# Mutating a minibinder against a MobA-like NTP transferase domain

The surface covered by this binder had two parts: a proline-rich loop with acidic residues, and neighbouring helices that offered leucines and alanines bordered by charged side chains. It belonged to a MobA-like NTP transferase domain-containing protein from Pseudomonadota.

Target sequence: MSRPVGILLAAGQSRRFGSDKLLQPLPDGTPLALAAAENLRLALPETVAVVAKADGAVAGLLRAAGIPVVVNPGAEAGMGTSIACGVRARDSAAGWVIALADMPFIRPETIAAIAATLVDEHVIGAPAYAGKRGHPVGFGAAYRDALLKLDGDVGARGIVQAHAHRLRRVPTDDPGVLRDIDRPEDFQNLHRWRRSG

Starting binder, 81 residues: MSEEEEKRFRSALVALWIEFLLIRMSWEATGDYEEAERRLEELLEKIERVKERYGETGEKRGRALLRHIAEFREEMRRRRQ

The predicted pose of the binder on its target:
């Protein structure tokens, strides 16, 4: 039985950081996007990353880590275009787990639990920490055409809303499912978070 | 450090990470232990020069890369036998 594919969304720009947020080192020196990518790949060996520029340092870092990259030149139009780009690159997969490159603290065990819900091709899987739905979000194979049609105006939220009765919430004690790195101040508090935690 | 020095340091650190990861990828593809060790020794010299240039910041931000290199060398030795 084939496994779901991990899609790492690494093409976005932070308005607060500019284009180099994903290269910023965590306190131990690990680049932010590399930490996120390694967690995803540990859970899903079949992982592809979506980047904005073929010759950028983010692309170089992820390729060197052994992760195939695909380029979404339309990434500025929004996350939906990057999701569609990644699904198109692996459009015959048994499902897709959509992970954000600015969320480096999600444990591989959490990602694996989301992927496990996708044995049912009609399921949307997402973690829930302290009652709040987090990332990553998994989509079974039945959602391929809907994912491929995403454009820059709307992310996958519309798909989740339209199929709320198919949403499987997976309880977790992993606070990383809610924690993105979005502002420079978030790096100032990183000494309190540990990746092995 | 000045803003320009921090940018140079980040670029240098990312380049060192890329070099390590390429060495690991090459070894996974070829199994050439002696070539991987030779390249790692050269990389460690580069890392030491960056650490000396950036003082305490270089020491702290180099720790993860040095740990990964050490773990990789141990893994290579185990799989060689």
């Amino acid at each position: 039985m084939s496994r779901p594919v991990g899609i790492l969304l690494a093409a976005g720009q932070s308005r607060r950081f500019g284009s180099d947020k994903l290269l910023q080192p965590l306190p131990d020196g690990t680049p932010l996007a590399l930490a996120a990518a390694e967690n995803l790949r540990l859970a899903l060996p079949e992982t592809v990353a979506v980047v904005a520029k073929a010759d950028g340092a983010v692309a170089g870092l992820l390729r060197a880590a052994g992760i195939p990259v695909v380029v979404n030149p339309g990434a500025e139009a929004g996350m939906g275009t990057s999701i569609a780009c990644g699904v198109r690159a692996r459009d015959s997969a048994a499902g897709w787990v959509i992970a954000l490159a600015d969320m480096p603290f999600i444990r591989p065990e959490t990602i694996a639990a989301i992927a496990a819900t996708l044995v049912d091709e009609h399921v949307i899987g997402a973690p829930a920490y302290a009652g709040k739905r987090g990332h990553p979000v998994g989509f079974g194979a039945a959602y391929r055409d809907a994912l491929l049609k995403l454009d820059g105006d709307v992310g996958a939220r519309g798909i989740v809303q339209a199929h709320a009765h198919r949403l499987r919430r997976v309880p977790t004690d992993d606070p990383g499912v809610l924690r993105d790195i979005d502002r420079p101040e978030d790096f100032q508090n990183l000494h309190r978070w540990r990746r092995s935690g | 450090m000045s803003e320009e020095e921090e940018k140079r340091f980040r670029s240098a650190l990312v380049a060192l990470w890329i070099e390590f990861l390429l060495i690991r990828m090459s070894w996974e593809a070829t199994g050439d232990y002696e070539e991987a060790e030779r390249r790692l020794e050269e990389l460690l010299e580069k890392i030491e020069r960056v650490k000396e240039r950036y003082g305490e910041t270089g020491e702290k931000r180099g720790r993860a890369l040095l740990r990964h290199i050490a773990e990789f060398r141990e893994e290579m030795r185990r799989r060689r036998q």

The binder's first helix lay across both parts. Its L13 and V14 rested on the loop, W17 reached from the loop to target L34, and I18 and L21 met the target helices. Its third helix approached the loop around target D28.

Every structure here, and every gain, loss or lack of change, was computed rather than measured. Each trial mutated the best design so far, called the parent, and mutation names always refer to the binder.

## Trial 1: I18Y

Binder I18, in the first helix, rested against target L61. Replacing it with tyrosine was predicted to be very harmful. The mutant could not be placed reliably on the target, so there were no contacts to interpret, though the ring may have been too bulky. The parent was kept.

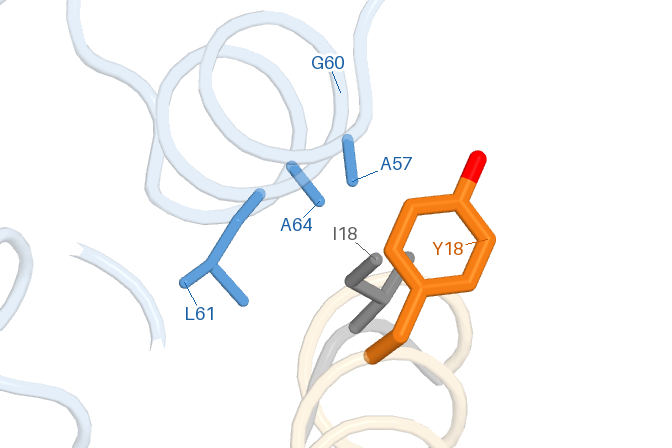
I18Y beside target A57, G60, L61 and A64, with the old side chain gray, the new one orange and target residues blue. The close-ups each come from a single predicted structure, whose polar contacts are dashed; a bond that most other predictions lack is treated as absent in the text.

## Trial 2: E6W

Binder E6, early in the first helix, had no consistent contact with the target. Tryptophan there was predicted to boost binding greatly, and the mutant became the parent. W6 hydrogen-bonded to target Q24 and lay against P25. Aromatic rings pack well on proline, so this probably extended the interface along the loop. Binder R61 also shifted, leaving the ring of target P25 for P27 and nearby backbone.

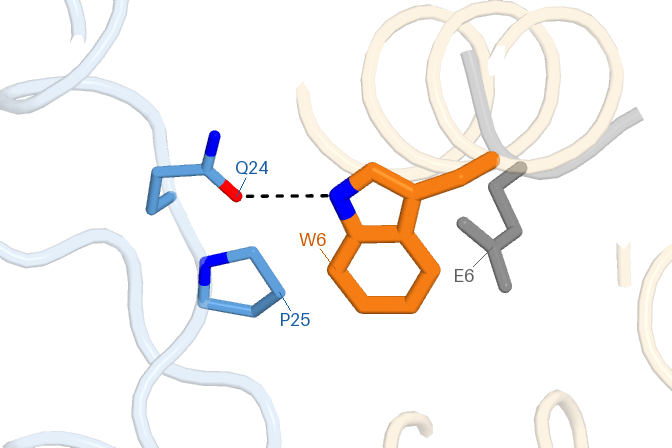
E6W with target Q24 and P25.

## Trial 3: R61Y

In the third helix, binder R61 hydrogen-bonded to the backbone of target P25 and L26 and touched P27. Tyrosine was predicted to be helpful and was carried forward. Y61 gave up those bonds and settled against target P25, P27 and G29, suggesting that a flat ring suited this stretch better than a flexible, charged chain.

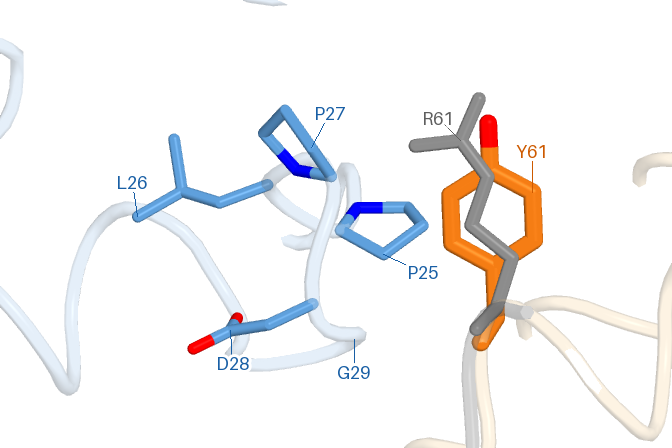
R61Y with the target loop from P25 to G29.

## Trial 4: R24G

Binder R24, late in the first helix, formed a salt bridge with target E38 while sitting near the positive charge of target R41. Glycine was predicted to diminish binding sharply and was discarded. No dependable model of the complex emerged. Glycine may have loosened the helix, and the loss of the salt bridge could not be separated from that effect.

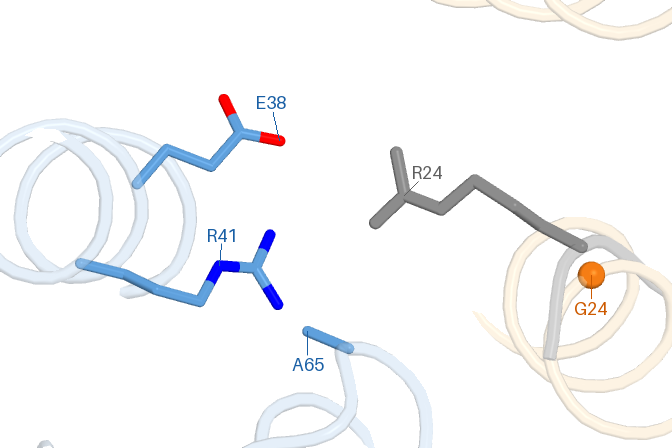
R24G with target E38, R41 and A65.

## Trial 5: I18W

Binder I18 now touched target G60 and L61. A tryptophan in its place was predicted to be very harmful, so isoleucine stayed. W18 touched G60 but lost L61, and binder R10 came away from target L23. As with tyrosine, a large ring probably did not fit so close to the target helix.

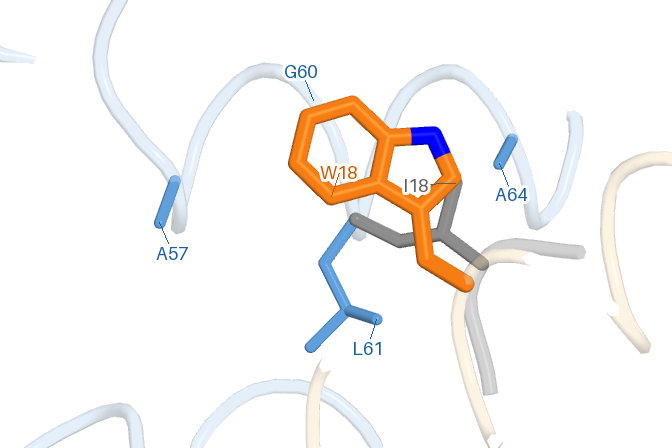
I18W with target A57, G60, L61 and A64.

## Trial 6: I18T

The same isoleucine, lying on target G60 and L61, was changed to threonine. This was predicted to be harmless but brought no gain, and the parent stood. T18 only grazed target G60, L61 and A64. The position apparently tolerated a smaller side chain far more readily than a larger one.

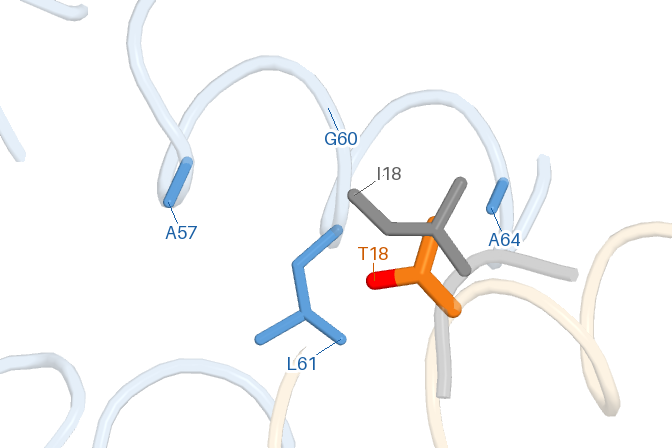
I18T with target A57, G60, L61 and A64.

## Trial 7: R10F + I18V + L22V + R63K

Binder R10 formed a salt bridge with target D20 and lay along L23, Q24 and P25. Binder I18 touched target G60 and L61, binder L22 touched target A64, and binder R63, in the third helix, skimmed target D28. Together the four mutations were predicted to diminish binding greatly, and none was kept.

F10 retained the other loop contacts but lost target D20. V18 held only target L61, V22 hardly reached target A64, and K63 remained marginal, while binder W17 gained contact with target G29. Several small losses may have added up, but no single mutation could be blamed.

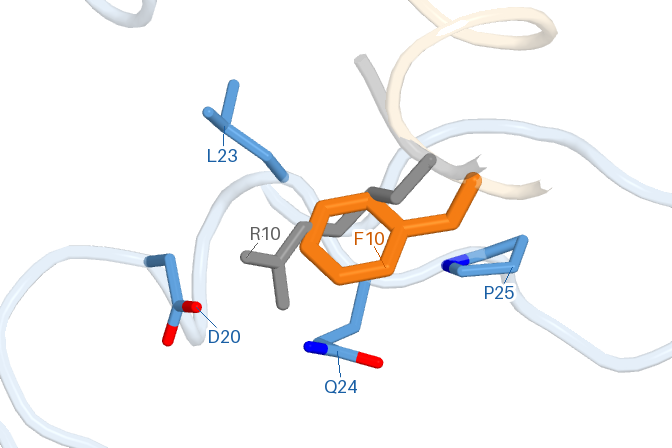
R10F with target D20, L23, Q24 and P25.

## Trial 8: R10V + M25K + A64G + H68R

In the first helix, binder R10 still paired with target D20 and binder M25 rested on target A64. In the third, the binder's own A64 touched target D28 and shared a backbone hydrogen bond with it, while binder H68 brushed target E38. The combination was predicted to be helpful, and all four mutations entered the parent.

V10 sat against target L23 and P25, K25 hydrogen-bonded to the backbone of target R63, and G64 preserved the bond to D28. R68 formed a salt bridge with target E38 as binder R24 lost its own, and binder W17 again gained contact with target G29. Credit could not be divided, but the salt bridge to D20 was evidently dispensable in this setting.

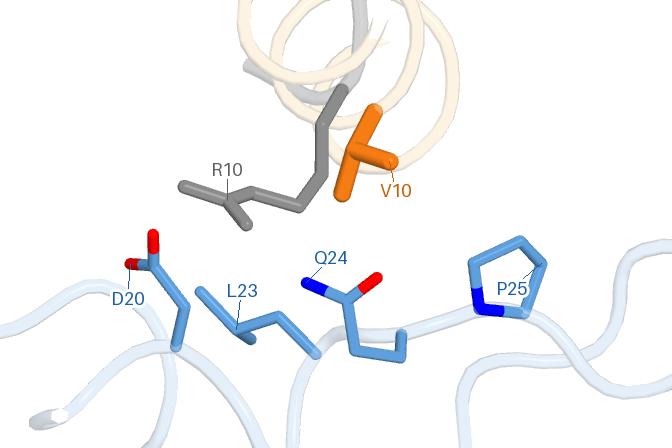
R10V with target D20, L23, Q24 and P25.

## Trial 9: L22P

Binder L22 leaned on target A64. Proline was predicted to be harmless, without improving on the parent, and was not adopted. P22 still touched that alanine, as did binder I18, but binder K25 lost its hydrogen bond and binder R67 its salt bridge to target D28. Proline usually disrupts helices, and the contacts did not explain this tolerance.

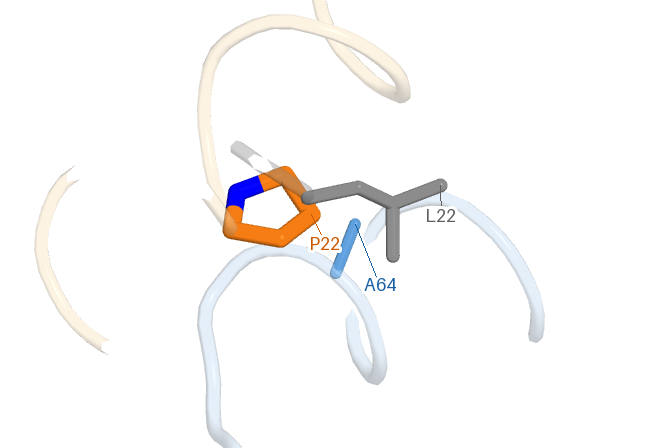
L22P with target A64.

## Trial 10: R68K

Binder R68 was paired with target E38. With lysine, predicted binding stayed about the same, and arginine was retained. K68 scarcely reached E38, which suggested that a close salt bridge there contributed little.

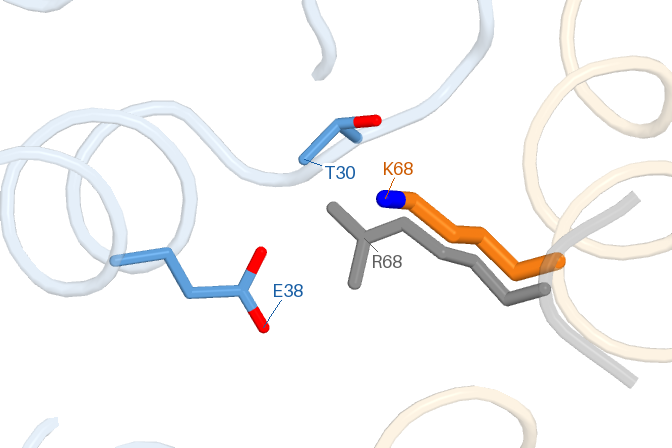
R68K with target T30 and E38.

## Trial 11: W6H + R24K + K25M + G64K

Binder W6 engaged target Q24 and P25, and binder R24 sat near target R41. Binder K25 and G64 bonded to the backbone of target R63 and D28, respectively. This set was predicted to be harmful and was dropped.

H6 kept the bond to target Q24 but lost P25, K24 had no stable partner, and M25 returned to target A64. K64 kept the backbone bond and touched D28, but brought its positive charge near target R195. Binder R67 also lost its salt bridge. Reduced proline packing and charge repulsion were both plausible causes.

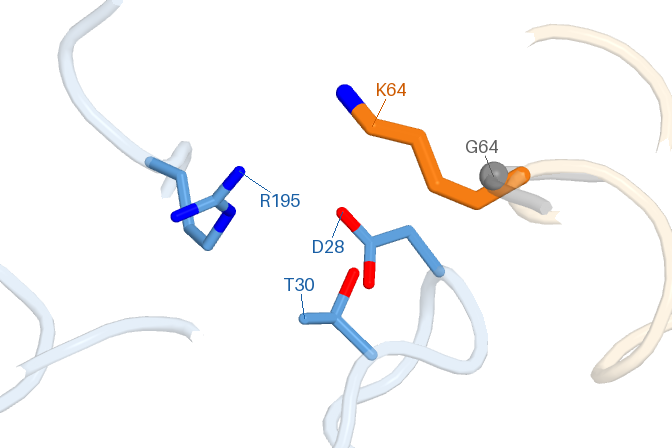
G64K with target D28, T30 and R195.

## Trial 12: K60I

Binder K60, in the third helix, touched and hydrogen-bonded to target H191. Isoleucine was predicted to make little difference, so the parent remained. I60 lost H191 and only skirted target P27 and D28, implying that the lysine's contact was not essential.

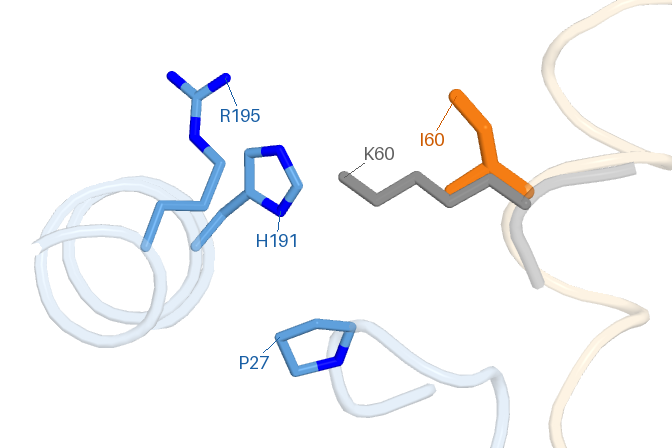
K60I with target P27, H191 and R195.

## Trial 13: L22S

Serine replaced binder L22, which lay on target A64. The mutation was predicted to be harmless, though no better, and was left behind. S22 made only a glancing contact with that alanine. Taken with the proline result, this suggested that the leucine added little.

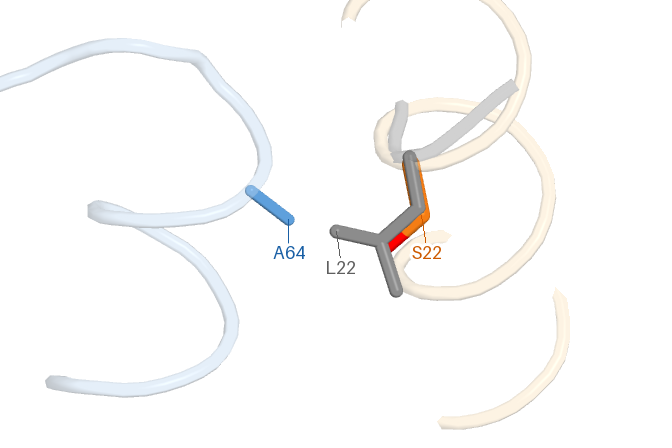
L22S with target A64.

## Trial 14: R24K

Binder R24, no longer paired with target E38, remained near target R41. Lysine was predicted neither to boost nor to diminish binding, and was not taken up. K24 had no lasting target contact. The earlier harm from glycine may therefore have reflected helix stability, although that trial had a different parent.

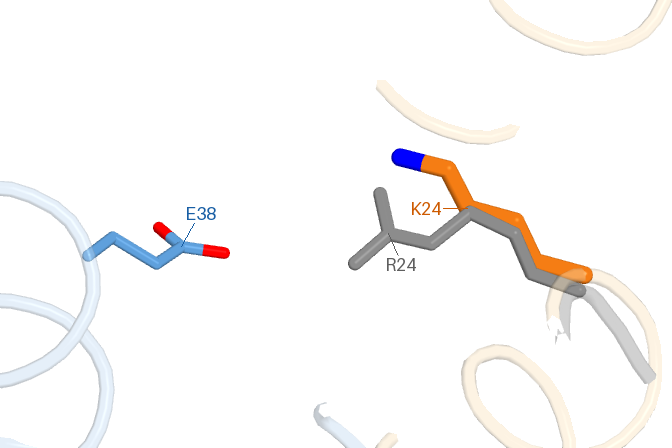
R24K with target E38.

## Trial 15: K25M

Binder K25 hydrogen-bonded to the backbone of target R63. Restoring methionine was predicted to be neutral, and lysine stayed. M25 traded the bond for contact with target A64, apparently an even exchange. Since R24K and K25M were each tolerated alone, the loss in trial 11 more likely came from W6H, G64K or an effect of the combination.

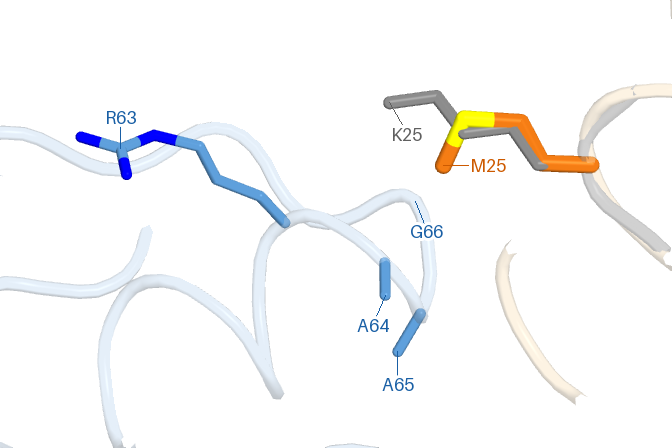
K25M with target R63, A64, A65 and G66.

## The final design and what the target wanted

The best design came from trial 8 and carried E6W + R10V + M25K + R61Y + A64G + H68R. It was predicted to bind far better than the start, with a confidently modelled interface.

Final sequence: MSEEEWKRFVSALVALWIEFLLIRKSWEATGDYEEAERRLEELLEKIERVKERYGETGEKYGRGLLRRIAEFREEMRRRRQ

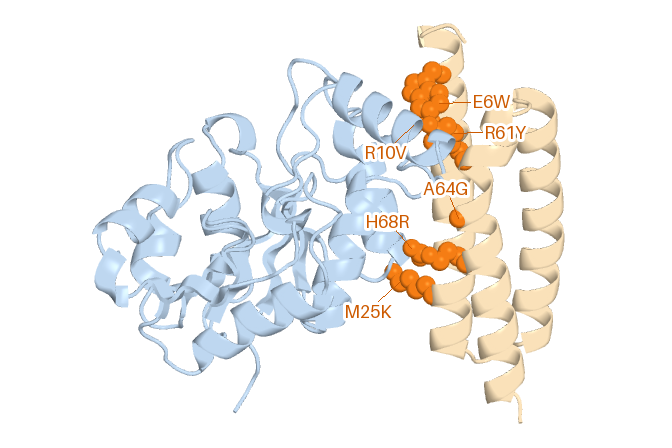
The final complex, with the target pale blue, the binder pale orange and side chains that differ from the start as orange spheres.

The predictions most clearly favored aromatic side chains against the target's proline-rich loop: tryptophan at binder position 6 and tyrosine at 61, each helpful as a single mutation. In the final model, Y61 also hydrogen-bonded to target H191. Binder L13, V14, W17 and L21 formed the hydrophobic middle of the interface, although none was tested by mutation.

Binder position 18 suited a compact, branched side chain such as isoleucine or threonine. Valine at 10, glycine at 64 and arginine at 68 were favored only as part of a group. Positions 22, 25 and 60 tolerated the single replacements tried, and lysine could stand in for arginine at 24 or 68, so several modelled polar contacts appeared optional.

The predictions argued against large rings at binder position 18 and glycine at 24. Less certainly, they also disfavored a smaller ring at 6 and a positive charge at 64, close to target R195.